# Fitting a nanobody to a helical face of sigma factor 70 region 4

The site posed a mixed chemical problem: acidic side chains lay beside aliphatic and aromatic ones, so a binder had to cover nonpolar surface without leaving carboxylates cut off from polar partners. The target was an RNA polymerase sigma factor 70 region 4 type 2 domain-containing protein from Mycoplasmatota. Every structure and outcome here was computed, and none was measured.

Target sequence: MKDKKDIETVDYYVNLFEQYHNFLTQNQKQVFQLYFYEDLSYSEIAEVLATSRTAAYDTLKKCLNKLEKIASKM

Starting nanobody: QVQLQESGGGLVQAGGSLRLSCAVSGITFSDSMLYWYRQAPGKQRELVAIISSWGFRAYADSAKGRFTISRDNTKNTVYLQMDNLKPEDTAVYYCNARLGSDQYWGQGTQVTVSS

A model of the two together, with the target as the first chain:
Amino acid sequence: MKDKKDIETVDYYVNLFEQYHNFLTQNQKQVFQLYFYEDLSYSEIAEVLATSRTAAYDTLKKCLNKLEKIASKM
Amino acid sequence: QVQLQESGGGLVQAGGSLRLSCAVSGITFSDSMLYWYRQAPGKQRELVAIISSWGFRAYADSAKGRFTISRDNTKNTVYLQMDNLKPEDTAVYYCNARLGSDQYWGQGTQVTVSS
Repeated sequence: MKDKKDIETVDYYVNLFEQYHNFLTQNQKQVFQLYFYEDLSYSEIAEVLATSRTAAYDTLKKCLNKLEKIASKM
Repeated sequence: QVQLQESGGGLVQAGGSLRLSCAVSGITFSDSMLYWYRQAPGKQRELVAIISSWGFRAYADSAKGRFTISRDNTKNTVYLQMDNLKPEDTAVYYCNARLGSDQYWGQGTQVTVSS
């Protein structure tokens, strides 16, 4: 799960998010939306949410892993 | 049943513009995610643009800054405005609608860009 935000990756995760966002924490939803819908960098997300760049990255990574895990069980 | 019909393709000179339309019937258009794909001869079909039911838009790198996807929920139509066209944009363009787990394809419209 690299930093590449090509259109195929955006489509994949946006579809998972629309299906399974109810299983995510509020913080995970916010970071996902800022990263994919608003196309912000991790630094920009950190500024918006008053957190660190590392925390934004870790939150997104956990979010995407959770979406993938839920999708694999469905 | 569900029908997707593309129109607006044709022959255009490099640097020109075309607007593609895709009329959709038989599904709840306003709830659907809409896509434009293209396939050039001898190449794999590639995703060009996405528009969600709430207006989120995304584009392939090859289309950014030149193409604009839009939708009109009152006409059940998705559009692709293509500006500053290049010969490498020559392809059959397909619209695609996704509603839940279901996916529907049009038959395609040819776009040919001459130098």

Numbering is sequential along each chain, with no antibody scheme applied. All mutations were in the binder, and target residues are labelled as such.

## 1. F56Y and R98H

F56 in CDR2 rested on target V10 and Y37, while R98 in CDR3 formed a salt bridge with target D11 and a hydrogen bond with target N15. The variant ranked worse than the start. It had no reliable pose, but mostly neutral histidine probably replaced the salt bridge poorly.

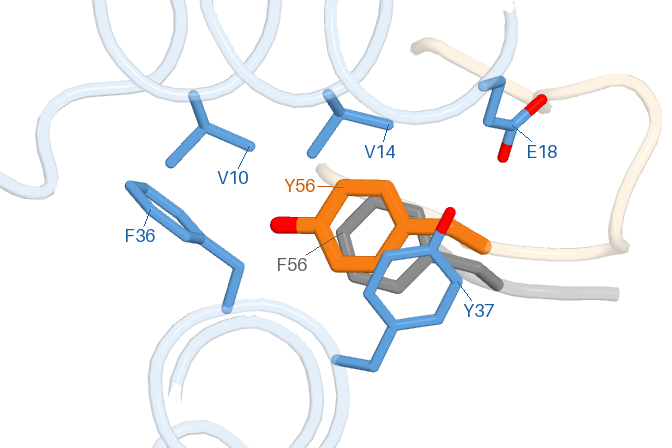
F56Y beside target V10, V14, E18, F36 and Y37, with the old side chain gray, the new orange and the target blue. Each close-up shows one of several predicted models, with close polar atoms joined by dashes; some don't hold up in repeat predictions, and the text doesn't count them.

## 2. M33Q and W54E

M33 in CDR1 grazed target V14 and N15, and W54 in CDR2 lay against target E18 and Y37. Predicted binding was weaker. The geometry was uncertain, though a glutamate near target E18 may have been repelled.

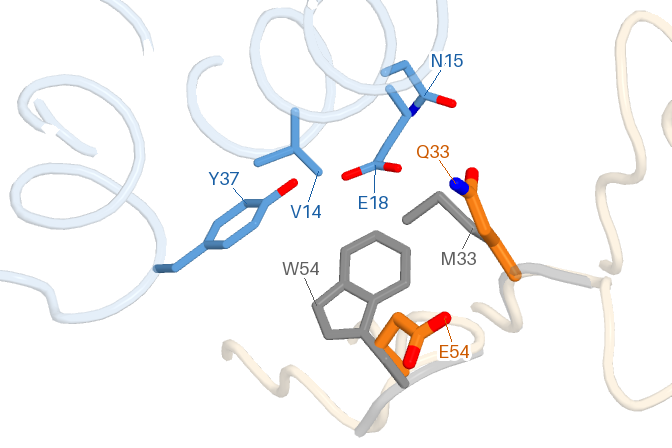
M33Q and W54E laid onto the earlier pose, with target V14, N15, E18 and Y37.

## 3. F56Y and A58D

F56 contacted target V10 and Y37, and A58 in CDR2 brushed target I7 and V10. This variant ranked far worse. It could not be placed confidently, perhaps because both mutations brought polar groups to a nonpolar patch.

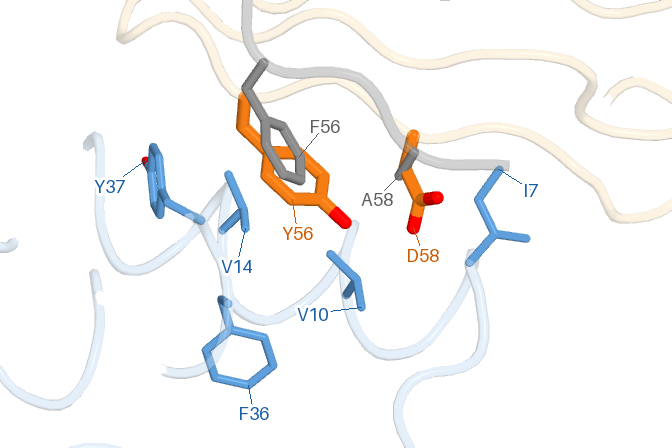
F56Y and A58D with target I7, V10, V14, F36 and Y37.

## 4. Y35W and I50L

Y35 in CDR1 hydrogen-bonded to target D11 and N15, while I50 in CDR2 sat against target I7 and D11. The result was a far poorer predicted binder. No dependable pose emerged, and either the lost hydroxyl or the altered shapes could have been responsible.

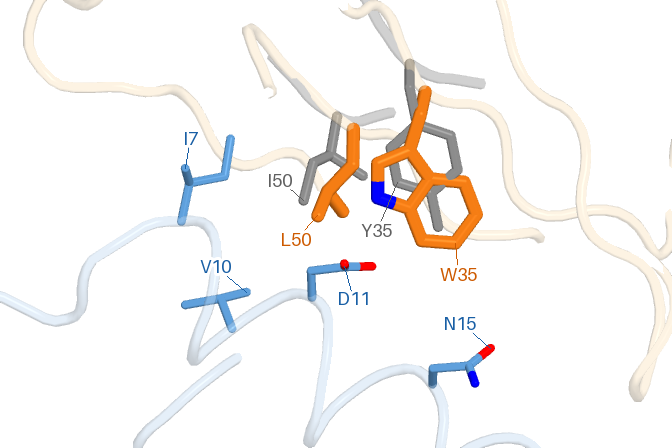
Y35W and I50L with target I7, V10, D11 and N15.

## 5. M33Q and Y59F

M33 lightly touched target V14 and N15, as Y59 in CDR2 did target I7. The variant ranked better and became the running best. Q33 only grazed target N15, F59 remained peripheral, and Y35 lost its hydrogen bond to target N15. These contacts did not explain the gain.

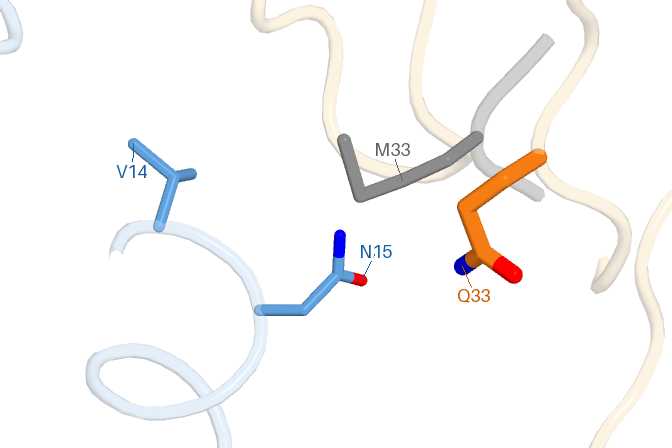
M33Q with target V14 and N15.

## 6. S52T and W54L

S52 in CDR2 had no steady contact, while W54 now hydrogen-bonded to target E18 and Y37. The pair was expected to reduce affinity relative to the running best. T52 gained a hydrogen bond to target E18 and L54 lay against that residue, which possibly failed to offset the loss of tryptophan's hydrogen bonds.

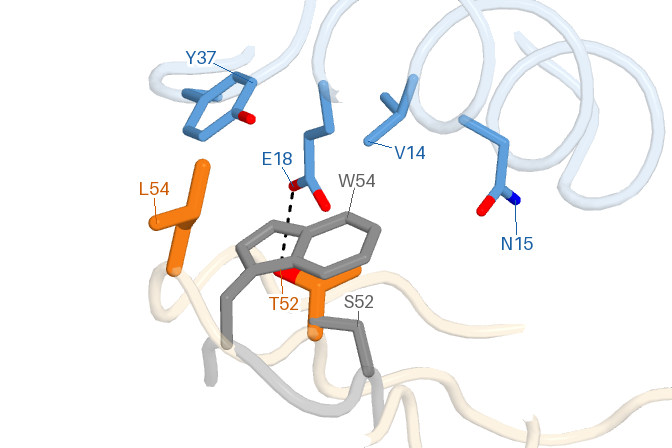
S52T and W54L with target V14, N15, E18 and Y37.

## 7. I50M and F56Y

I50 met target I7 and D11, and F56 covered target V10, V14 and Y37. Predicted binding was far weaker. Without a trustworthy pose, the effects of a more flexible chain and an added hydroxyl could not be distinguished.

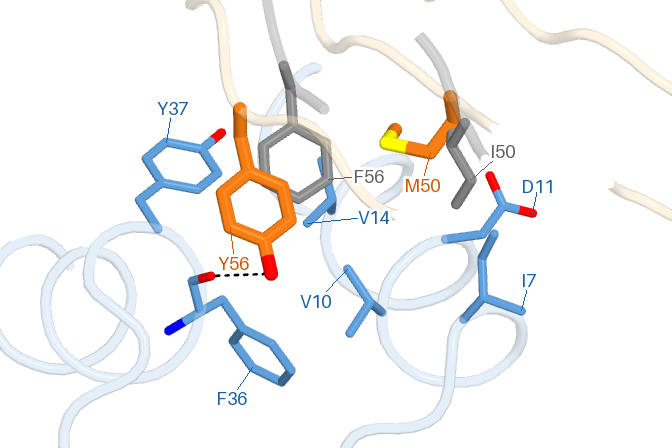
I50M and F56Y with target I7, V10, D11, V14, F36 and Y37.

## 8. W54S and F56Y

W54 hydrogen-bonded to target E18 and Y37, beside F56 on target V10, V14 and Y37. The variant ranked far worse. S54 kept a hydrogen bond to target E18 but lost the packing, while Y56 retained its contacts and hydrogen-bonded to the backbone of target F36. The new bond apparently could not repay the lost bulk, the cost of burying a hydroxyl, or both.

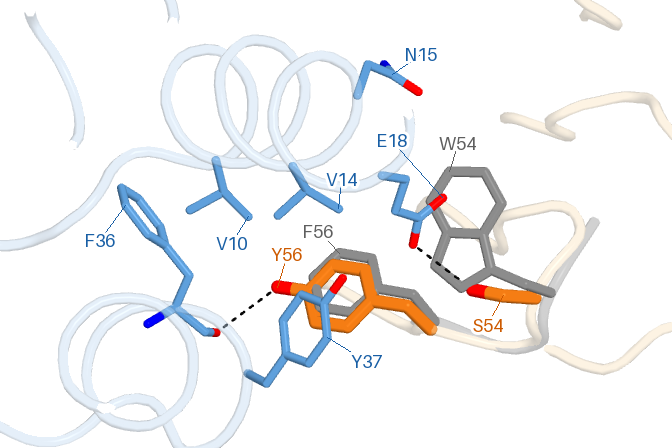
W54S and F56Y with target V10, V14, N15, E18, F36 and Y37.

## 9. F56Y and F59Y

F56 lay on target V10, V14 and Y37, and F59 skimmed target I7. This variant was predicted to bind far worse, and its placement was uncertain. Since F59Y merely restored a peripheral starting residue, suspicion fell on F56Y, although it was not tested alone.

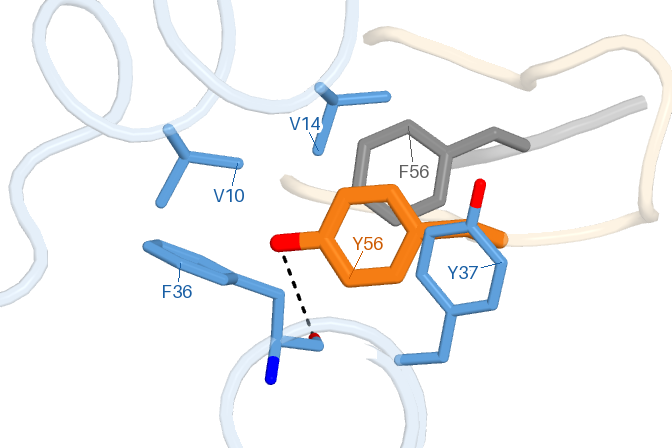
F56Y with target V10, V14, F36 and Y37.

## 10. W54M

W54 rested on target E18 and hydrogen-bonded to target E18 and Y37. Predicted binding was essentially unchanged, and the mutation was not kept. M54 lay against target E18 and H21, and its backbone hydrogen-bonded to target E18, as did binder Q33 and S52. The indole ring therefore seemed dispensable.

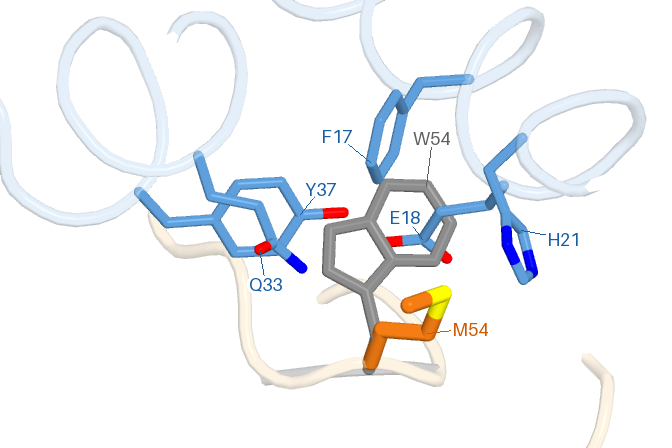
W54M, with the old binder laid onto the new pose, beside target residues F17, E18, H21, Q33 and Y37.

## 11. W54S and A58H

W54 engaged target E18 and Y37, while A58 just reached target I7 and V10. The variant was a far poorer predicted binder. No reliable pose was found; serine may have offered too little surface, or histidine too much bulk.

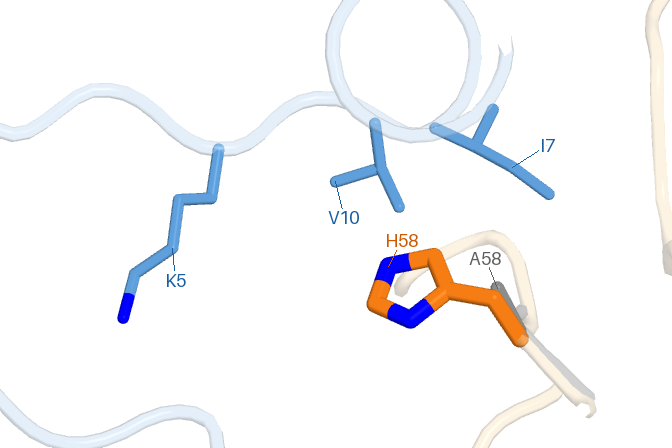
A58H with target K5, I7 and V10.

## 12. Y35N and R98E

Both residues held target D11, Y35 by a hydrogen bond and R98 by a salt bridge. The variant ranked far worse. N35 scarcely reached that aspartate, and E98 put a negative charge beside it while hydrogen-bonding to target N15. Exchanging two favorable partners for repulsion was the likely cause.

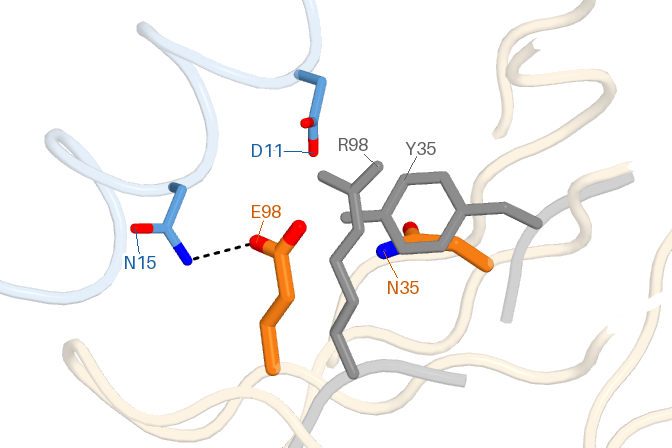
Y35N and R98E with target D11 and N15.

## 13. A58Y and R98T

A58 brushed target I7 and V10, and R98 paired with target D11. These mutations were expected to reduce affinity greatly. The pose was unresolved, but tyrosine may have crowded the interface, and threonine offered the aspartate no positive charge.

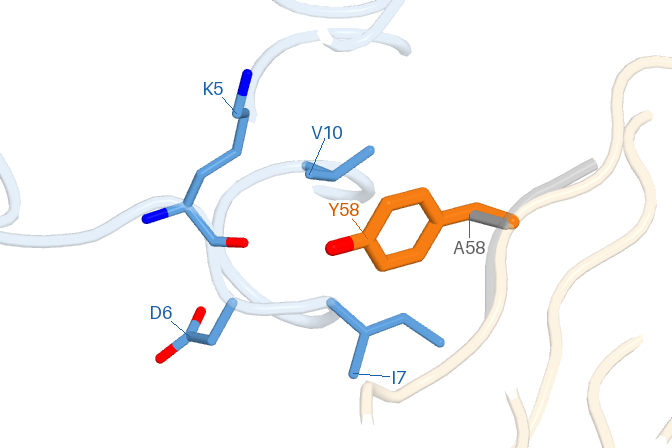
A58Y laid onto the earlier pose, with target K5, D6, I7 and V10.

## 14. W54M and F56L

W54 contacted target E18 and Y37, and F56 covered target V10, V14 and Y37. Predicted binding was stronger, and both mutations entered the running best. L56 kept those contacts, M54 spanned target E18, H21 and Y37, and S52 and S53 gained hydrogen bonds to target E18. Because W54M alone had been neutral, leucine probably supplied the gain, perhaps by letting the loop settle more closely alongside M54.

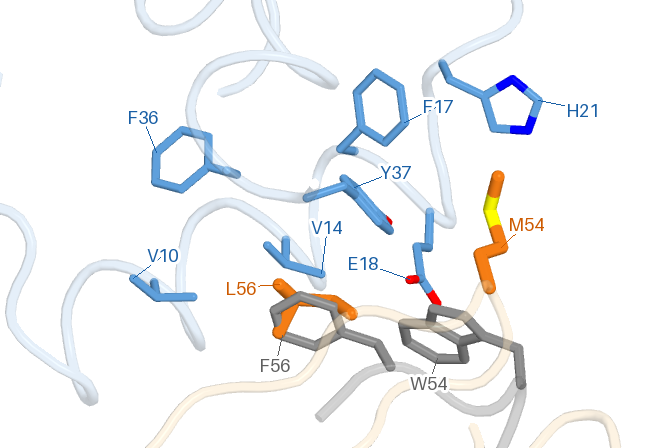
W54M and F56L with target V10, V14, F17, E18, H21, F36 and Y37.

## 15. Y35R and S53G

Y35 hydrogen-bonded to target D11 and, once again, target N15; S53 in CDR2 held target E18 through its side chain and backbone. The variant ranked better and was carried forward. R35 formed a salt bridge with target D11, which also gained a hydrogen bond from binder Q33. G53 kept the backbone bond, and L56 reached target F36. The new charge pair plausibly helped, though neither mutation was isolated.

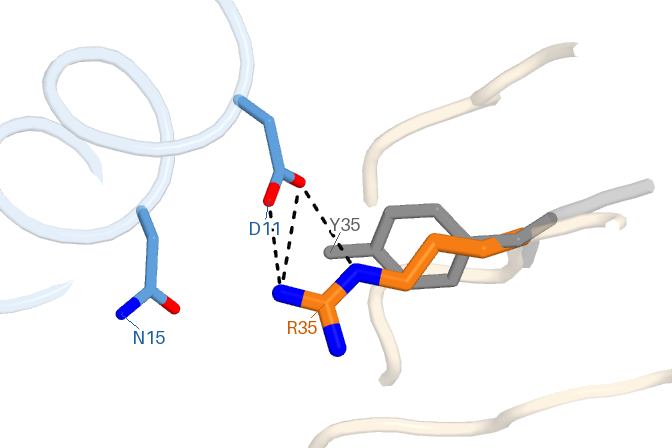
Y35R with target D11 and N15.

## 16. I50R and G53V

I50 rested on target D11, and the G53 backbone hydrogen-bonded to target E18. The variant was predicted to bind far worse. R50 added a salt bridge to target D11 and V53 kept the backbone bond, but Q33 lost its bond to target D11 and L56 its packing on target V10. Arginine may have been costly to bury against target I7 and V14, or valine may have strained the loop.

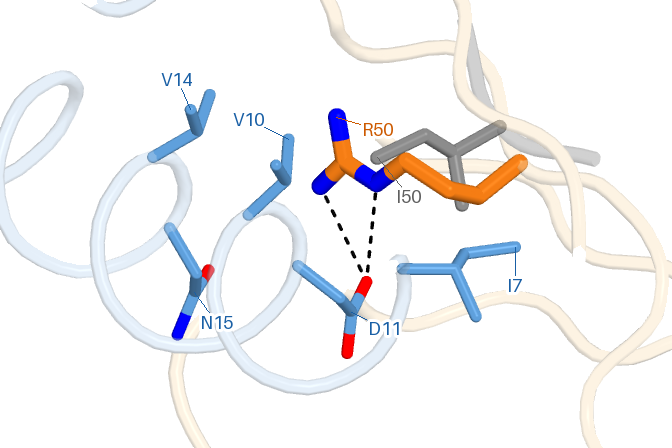
I50R with target I7, V10, D11, V14 and N15.

## 17. L56V and A58I

L56 covered target V10, V14, F36 and Y37, and A58 now sat against target V10. Predicted binding was far weaker. I58 met target I7 and V10, but V56 retained only target Y37. Valine was probably too short for the patch, and extra bulk at 58 may have added to the penalty.

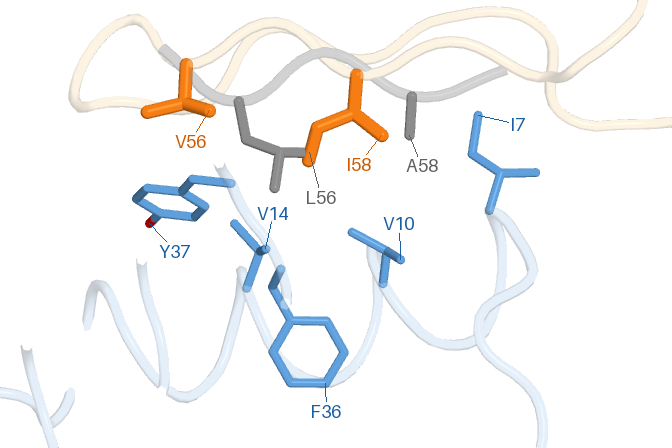
L56V and A58I with target I7, V10, V14, F36 and Y37.

## 18. I50T and G100Q

I50 lay against target D11, while G100 in CDR3 grazed target N15 and Q19. The variant ranked about the same, so the running best stood. T50 hydrogen-bonded to target D11 and Q100 rested on target Q19, while M54 lost its packing on target Y37. The new polar contacts may only have replaced interactions with water.

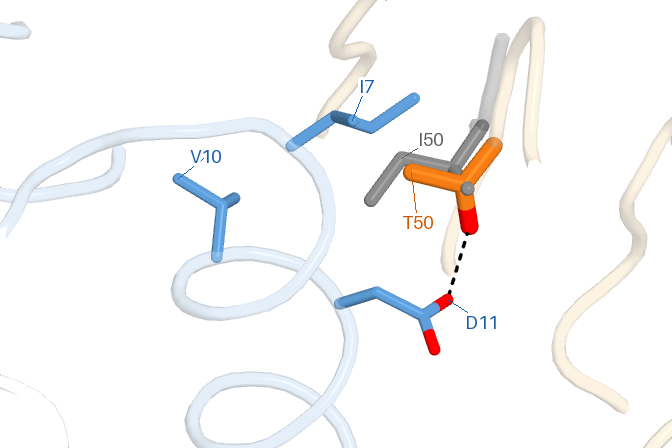
I50T with target I7, V10 and D11.

## 19. R98L

R98 now leaned on target N15 and no longer paired with target D11. The variant was a better predicted binder and became the running best. L98 kept that contact, the G100 backbone hydrogen-bonded to target N15, and I50 regained target I7, although M54 lost target Y37. With R35 serving the aspartate, the charge at 98 had probably become unnecessary.

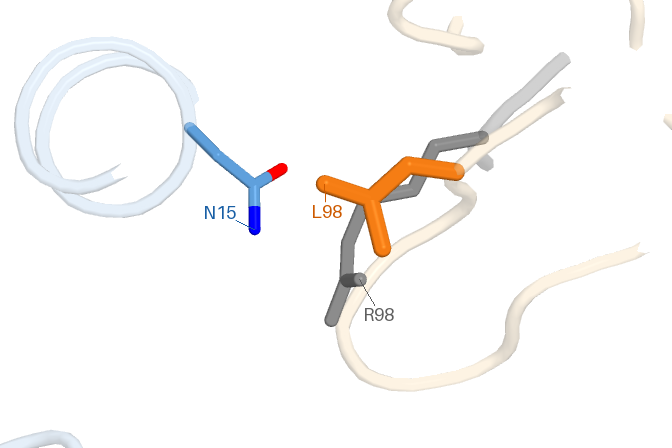
R98L with target N15.

## What the predictions favored

Variant 19 was the overall best and ranked far better than the start. It carried M33Q, Y35R, S53G, W54M, F56L, Y59F and R98L, and its interface was predicted with confidence.

Final sequence: QVQLQESGGGLVQAGGSLRLSCAVSGITFSDSQLRWYRQAPGKQRELVAIISGMGLRAFADSAKGRFTISRDNTKNTVYLQMDNLKPEDTAVYYCNALLGSDQYWGQGTQVTVSS

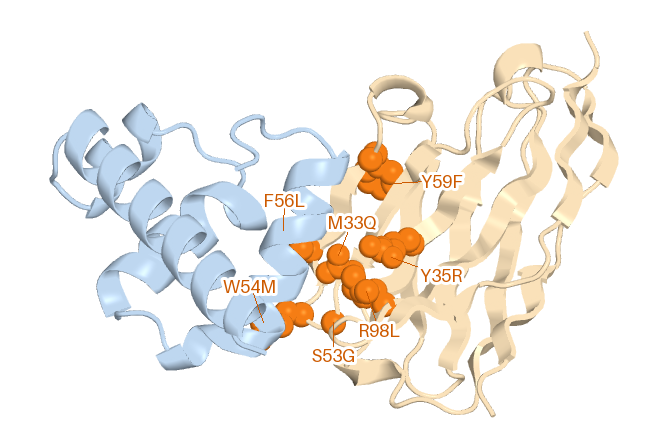
The final complex, with the target pale blue, the binder pale orange and side chains that differ from the start as orange spheres.

The predictions favored a different treatment for each of two carboxylates. Target D11 took a positive partner, R35, supported by a hydrogen bond from binder Q33; with those in place, leucine suited position 98 beside target N15. Target E18 took neutral donors, namely S52 and the backbones of G53 and M54, with a large side chain such as methionine or tryptophan at 54.

On the nonpolar surface, the predictions favored leucine at 56 across target V10, V14, F36 and Y37, with L47 and I50 over target I7 and a small alanine at 58.

They disfavored acidic residues near either carboxylate, tyrosine or valine at 56, serine at 54, arginine at 50 and larger residues at 58. Each of those warnings came from paired mutations, so the individual penalties remained inferences.